Scientist: The target is a PqqD family protein from Actinomycetota: MRASSAYEIKHVRGGVAPALLADPSRVDQVEVLELESGEVVLLWDLGAADARRVVRALREELLTLEAEQFIARCRALDAQLAGGAGGLR

The starting antibody Fv, numbered sequentially along each chain, is: VH: QVQLVQSGAEVKKPGSSVKVSCKASGYTFNALNTNWVRQAPGQGLEYLGIIDYILESTNYNEKFKGRVTITADKSTSTAYMELSSLRSEDTAVYYCARNEVDIDTGSFVMNVWGQGTMVTVSS VL: DVVMTQSPLSLPVTLGQPASISCRSSQSFGGSDANRYLYWFQQRPGQSPRRLIYQASNRDSGVPDRFSGSGSGTDFTLKISRVEAEDVGVYYCMQTLQLPYTFGQGTKLEIK

Colleague: Every structure and outcome here is a computed prediction, plausible but unverified by measurement.

Scientist: If we introduce H:D52Q and H:I103V in the heavy chain and L:Y101P in the light chain, should we expect improvement?

Colleague: No, expect a decline. In the starting design, H:D52 hydrogen-bonds to target Q80, H:I103 rests against target E68 and Q69, and L:Y101 both touches target L88 and hydrogen-bonds to its backbone. The mutant has no reliable placement, so its contacts are unknown. Proline cannot donate tyrosine's hydrogen bond, but any of the three mutations could be responsible.

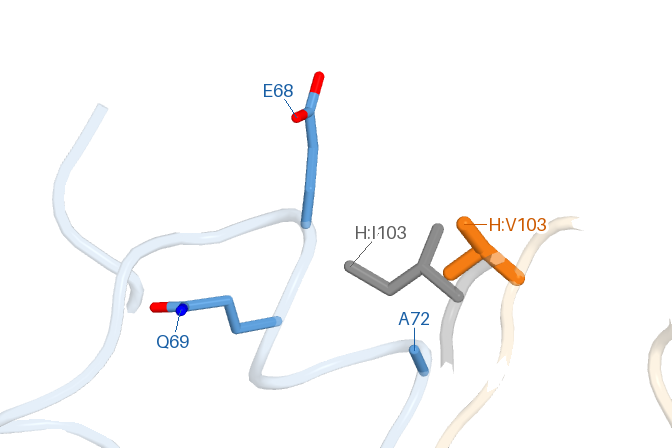
H:I103V is shown with the old side chain in gray, the new one in orange, and target E68, Q69 and A72 in blue. In every panel, a dashed line is a polar contact in that particular model; the text counts only contacts that most of the models share.

Scientist: I'm tempted to drop the mutant with H:N33S, H:N99D and L:Y101P. Would I miss a better binder?

Colleague: No, drop it; predicted binding declines. H:N33 only grazes target Q80 and L88, and H:N99 has no consistent partner. How this mutant sits is uncertain. Suspicion falls on L:Y101P, shared with the previous mutant, since it removes an aromatic ring and constrains the CDR-L3 backbone.

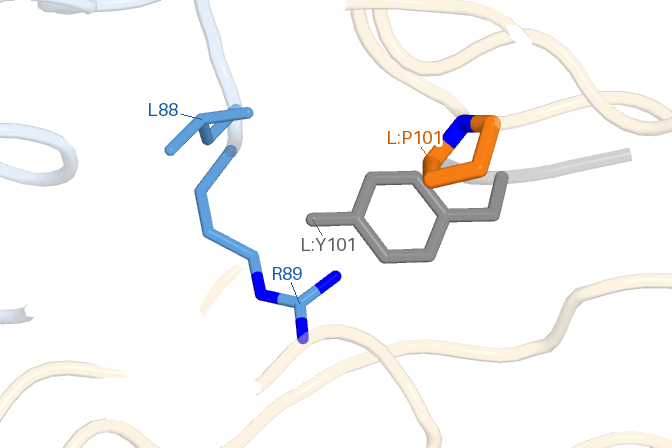
L:Y101P is shown beside target L88 and R89.

Scientist: Would H:Y27F, H:D52K and H:I54L together count as affinity-maturing?

Colleague: No, they erode predicted affinity, and no clear binding arrangement emerges. Originally H:Y27 lies against target L65, and H:I54 against target V54 and A57. Their replacements are conservative, whereas H:D52K reverses the charge of target Q80's hydrogen-bond partner. That is a plausible cause, though it isn't isolated.

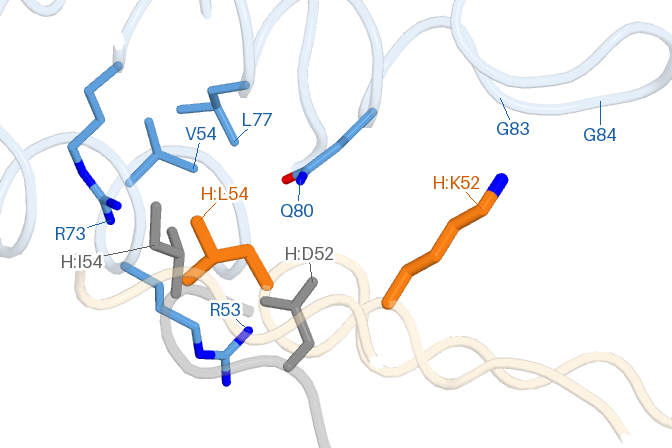
H:I54L and H:D52K are shown among target R53, V54, R73, L77 and Q80.

Scientist: Can I order H:A31F without worrying about losing binding?

Colleague: No, binding is expected to drop. H:A31, in CDR-H1, makes a backbone hydrogen bond with target R73, which needs no large side chain. With phenylalanine, the complex becomes uncertain, perhaps because the ring crowds that close approach.

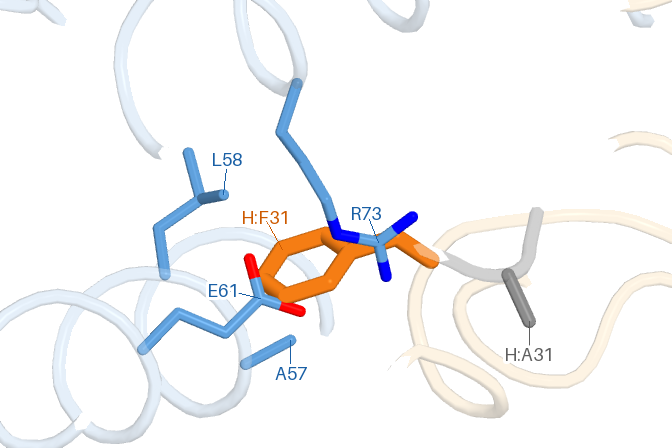
H:A31F is overlaid on the earlier pose near target A57, L58, E61 and R73.

Scientist: If we introduce H:I103D, should the binder improve?

Colleague: No, expect weaker binding. This CDR-H3 isoleucine leans on target E68 and Q69, and the mutant cannot be placed with confidence. Aspartate offers less nonpolar surface and would bring a negative charge beside E68, so lost packing and repulsion may both contribute.

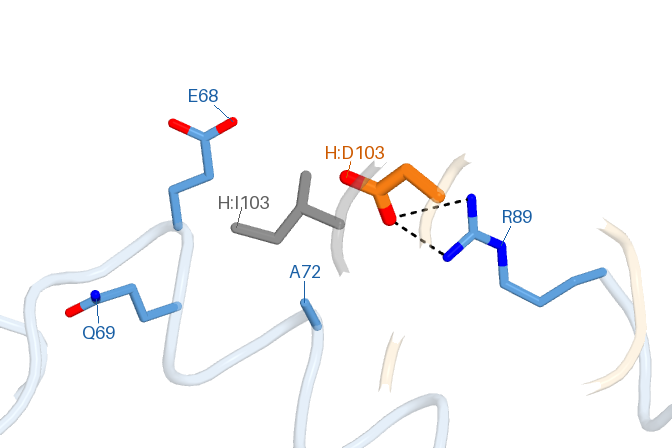
H:I103D is shown with target E68, Q69, A72 and R89.

Scientist: Would leaving out the combination of H:A31S, H:L32M and H:D52P mean missing a better binder?

Colleague: No, leave it out; it is predicted to bind worse. H:A31 has its backbone bond to target R73, while H:L32 brushes target R73, A76 and Q80. The new contacts are unresolved, but proline lacks the carboxylate H:D52 offers Q80 and may distort CDR-H2.

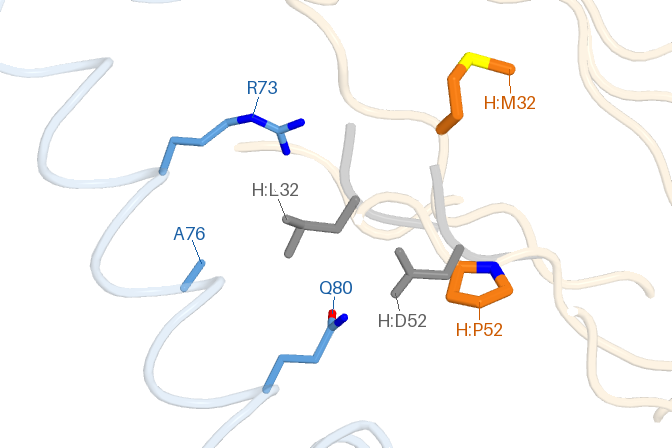
H:D52P and H:L32M are overlaid on the earlier pose beside target R73, A76 and Q80.

Scientist: Is H:L55D an affinity-maturing change?

Colleague: No, modelled affinity falls. H:L55 sits against target D50, and the mutant finds no convincing fit. A neutral leucine can lie beside that acid, whereas another aspartate probably repels it.

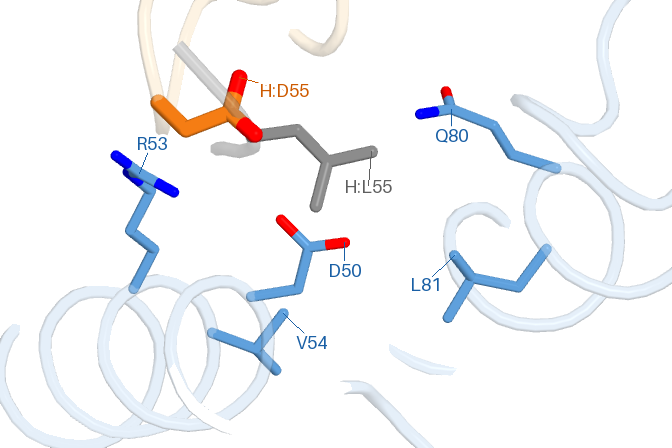
H:L55D is overlaid on the earlier pose near target D50, R53, V54 and L81.

Scientist: Can I order H:I54K and count on keeping binding?

Colleague: No, predicted binding drops. H:I54 covers a nonpolar patch formed by target V54 and A57. The mutant's position is uncertain, but burying lysine's charge there would presumably be costly, because it must shed surrounding water.

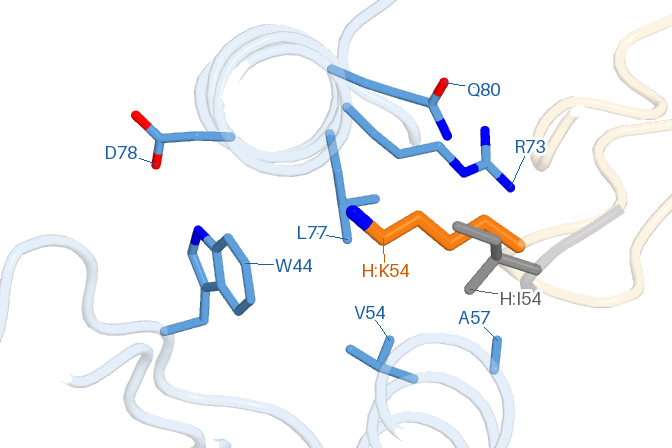
H:I54K is overlaid on the earlier pose among target V54, A57, R73 and L77.

Scientist: Should we expect improvement from H:V101W with L:L97Q?

Colleague: No, expect a decline, with no dependable geometry for the complex. H:V101 fits against target A72 and R73, while L:L97 makes no lasting contact. Tryptophan may be too bulky against that helix, although an indirect effect of L:L97Q remains possible.

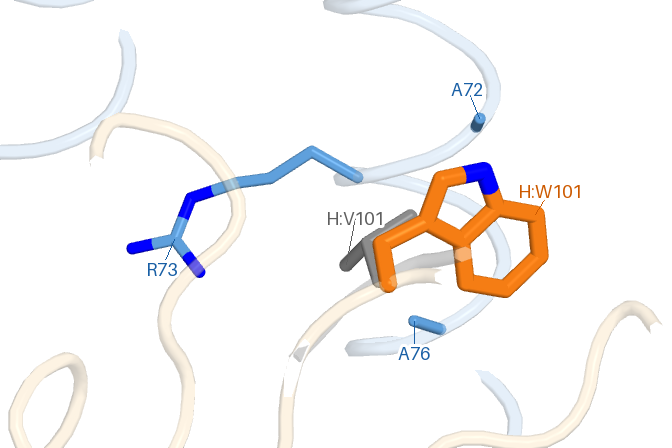
H:V101W is overlaid on the earlier pose beside target A72, R73 and A76.

Scientist: I'm tempted to drop the mutant with H:Y27Q, H:N99D and L:Y37F. Would I miss anything?

Colleague: Yes, keep it; it is predicted to bind better and becomes the running best. H:Y27Q exchanges packing against target L65 for a glancing touch on target Q69. L:Y37F leaves target R89 and just reaches target G83. Heavy position 99 has no stable contact before or after, and H:I54 loses target A57. These contacts don't explain the gain, and no single mutation can take credit.

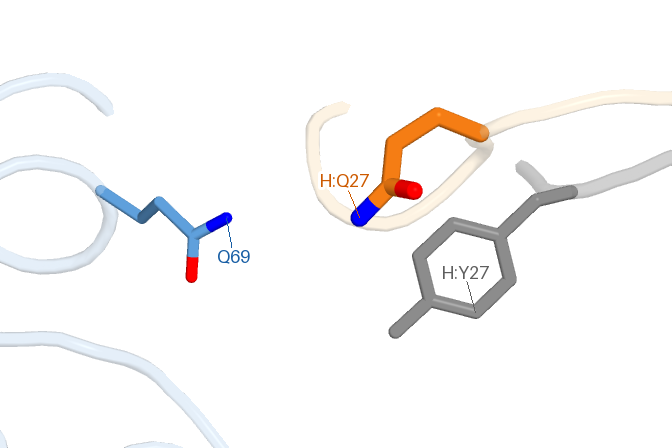
H:Y27Q is shown near target Q69, with the old binder overlaid on the new pose.

Scientist: On that background, would H:T58F mature affinity?

Colleague: No, it erodes computed affinity. The ring merely swaps a faint contact with target L88 for one with target R89, while H:E56 loses its salt bridge to target R56. The added bulk may disturb CDR-H2 without gaining useful packing.

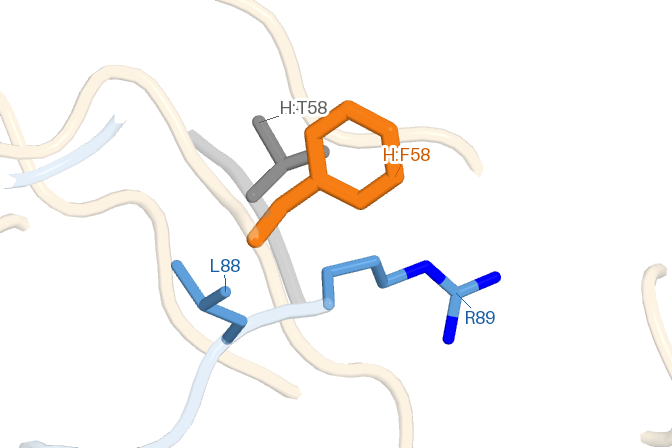
H:T58F is shown beside target L88 and R89.

Scientist: Can I order L:F37Y, L:Q98E and L:L99F together without losing binding?

Colleague: Yes, predicted binding holds about steady, so the running best stays. The restored tyrosine settles against target G84, where phenylalanine only skimmed target G83. L:Q98E loses a slight touch on G84, and L:L99F gives up packing against G84 and target L88. H:F29 gains a backbone hydrogen bond with target R73, so gains and losses may cancel.

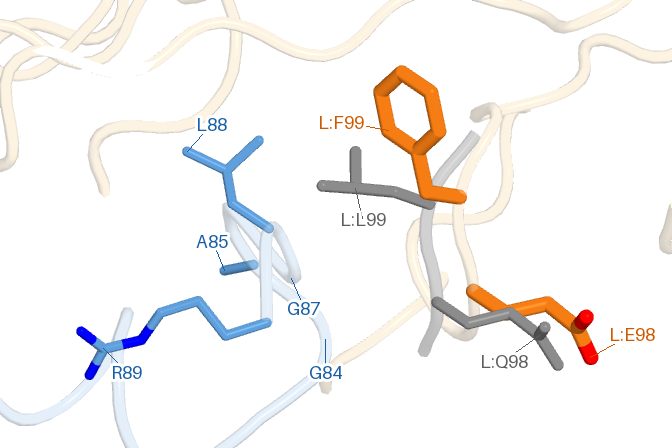
L:L99F and L:Q98E are shown with target G84, A85, G87, L88 and R89.

Scientist: If we introduce L:L99F alone, should the binder improve?

Colleague: No, expect no meaningful change. Leucine lies against target G84 and L88, whereas phenylalanine meets target G87. This glycine-rich end of the target may be pliable enough to accept either. The running best keeps leucine.

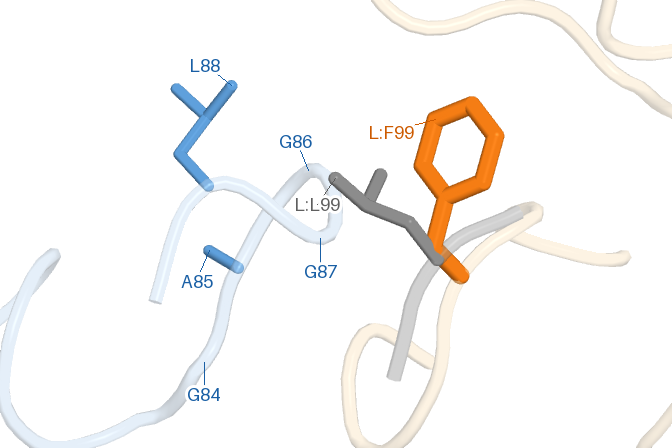
L:L99F is shown alongside target G84 through L88.

Scientist: Would dropping H:A31Y with L:Q98L from the panel cost me a better binder?

Colleague: No, drop it; modelled binding declines. Tyrosine keeps the backbone bond to target R73, and L:Q98L loses its marginal contact with target G84. H:I54 regains target A57, but H:E56 loses its salt bridge to target R56 and H:F108 comes away from target Q80. Alongside H:A31F, this suggests that large rings at heavy position 31 unsettle the interface.

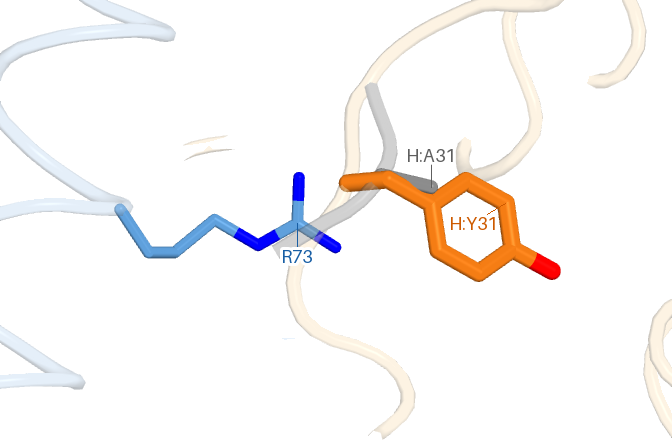
H:A31Y is shown beside target R73.

Scientist: Would H:A31G with H:N33S be considered affinity-maturing?

Colleague: Yes, predicted affinity rises, and both join the running best. Glycine retains the backbone bond to target R73, and serine keeps the hydrogen bond that H:N33 by now makes to target Q80. H:F29 adds a backbone bond with R73, H:L55 reaches target L81, and H:I103 reaches target A72. Smaller side chains may let the loops seat more closely, though their separate contributions are unknown.

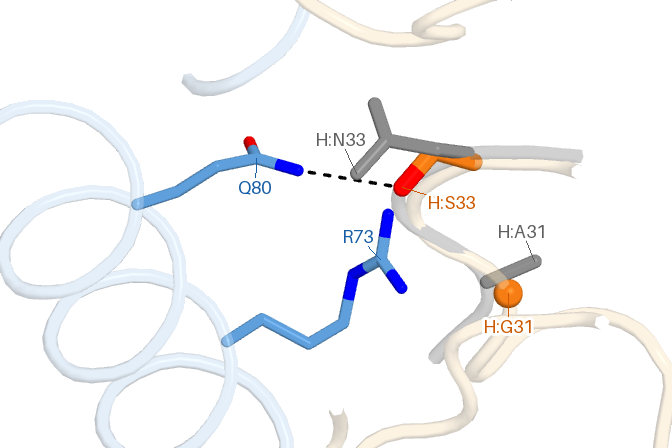
H:N33S and H:A31G are shown with target R73 and Q80.

Scientist: Can I order H:V101T with H:F108Q without worrying about binding?

Colleague: No, expect it to weaken. Threonine keeps target A72 and R73 but loses target A76. H:F108 spans target A76, A79 and Q80, while glutamine retains only A76. H:E56 gains a salt bridge to target R53, but the recent H:F29 and H:L55 contacts disappear. This alanine-rich helix face probably prefers nonpolar partners.

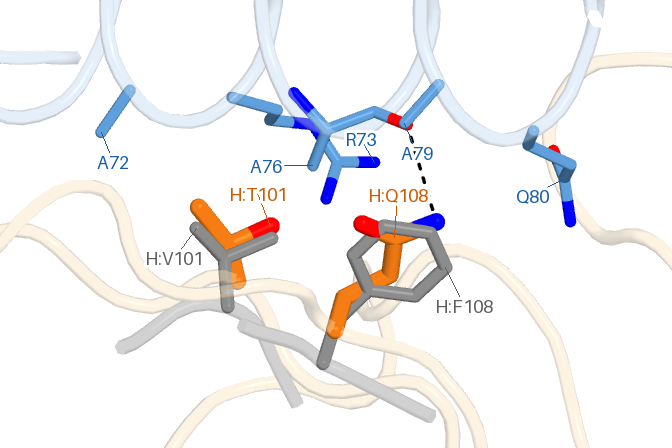
H:V101T and H:F108Q are shown against target A72, R73, A76, A79 and Q80.

Scientist: If we introduce H:V109P, should we expect a better binder?

Colleague: Yes, improvement is expected, making this the running best. Neither valine nor proline steadily touches the target, so the effect seems indirect, perhaps through shaping CDR-H3 beside H:F108. H:L32 gains packing against target R73, and salt bridges form from H:E56 to target R53 and from L:R36 to target D78. These apparently outweigh H:F29 losing target Q69 and H:V101 losing target A72 and A76.

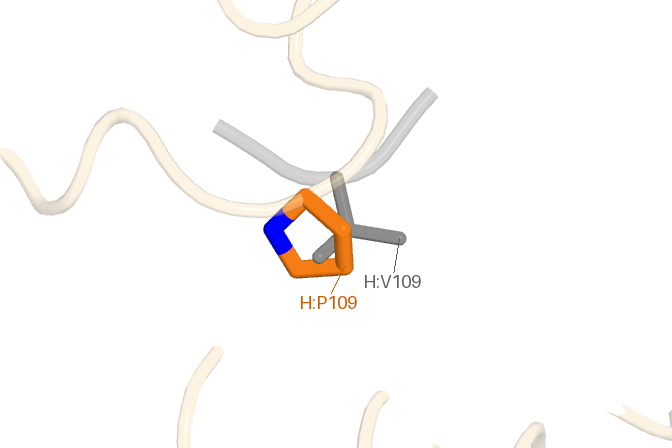
H:V109P is shown with no target residue close enough to draw.

Scientist: I'm tempted to drop the mutant with H:E56D, H:F108T and L:Q55S. Would I miss a better binder?

Colleague: No, drop it; predicted binding declines. Aspartate keeps the charge but loses the salt bridge to target R53, probably for lack of reach. Threonine reduces H:F108's broad contact to a brush with target A76, and L:Q55S loses a faint touch on target A79. H:V101 regains target A72, but H:I54 loses target A57, H:I103 loses target Q69, and L:R36's bridge to target D78 breaks.

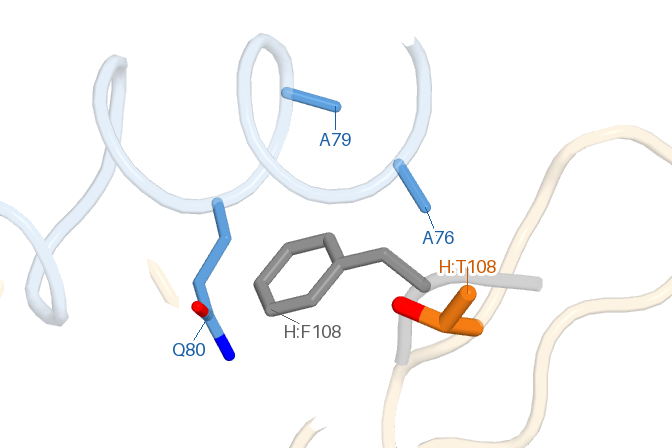
H:F108T is shown beside target A76, A79 and Q80.

Scientist: Which design comes out best overall?

Colleague: The one carrying H:Y27Q, H:A31G, H:N33S, H:N99D, H:V109P and L:Y37F. It is predicted to bind far better than the start, with a confidently modelled interface. Its sequence is: VH: QVQLVQSGAEVKKPGSSVKVSCKASGQTFNGLSTNWVRQAPGQGLEYLGIIDYILESTNYNEKFKGRVTITADKSTSTAYMELSSLRSEDTAVYYCARDEVDIDTGSFPMNVWGQGTMVTVSS VL: DVVMTQSPLSLPVTLGQPASISCRSSQSFGGSDANRFLYWFQQRPGQSPRRLIYQASNRDSGVPDRFSGSGSGTDFTLKISRVEAEDVGVYYCMQTLQLPYTFGQGTKLEIK

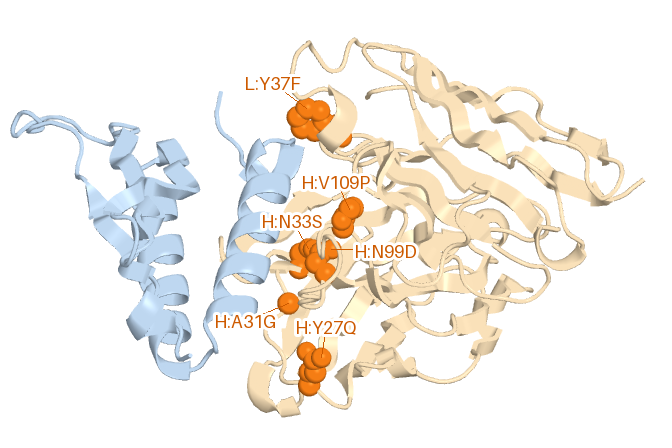
The whole final complex shows the target in pale blue and the binder in pale orange, with side chains that differ from the start as orange spheres.

Scientist: What does this target want from a binder?

Colleague: The predictions favor nonpolar side chains against its helices: H:I54 on target V54, A57 and L77, H:L55 on target D50 and L81, and H:I103 on target E68 and Q69. H:L32, H:V101 and the aromatic H:F108 cover the target face from R73 to Q80.

Around that packing, they favor backbone hydrogen bonds from H:N30 and H:G31 to target R73, a hydrogen bond from H:D52 to target Q80, and long charged side chains pairing H:E56 with target R53 and L:R36 with target D78. L:T96 and L:L97 bond backbone to backbone with target G84, while nearby L:L99 tolerates phenylalanine.

They also favor small residues at heavy positions 31 and 33 together, and proline at 109. In the heavy chain, they argue against rings at 31 or 58, lysine at 54, and aspartate at 55 or 103. Less certainly, since those mutations come in combinations, they discourage replacing H:D52, H:V101 or H:F108, shortening H:E56, and introducing L:Y101P.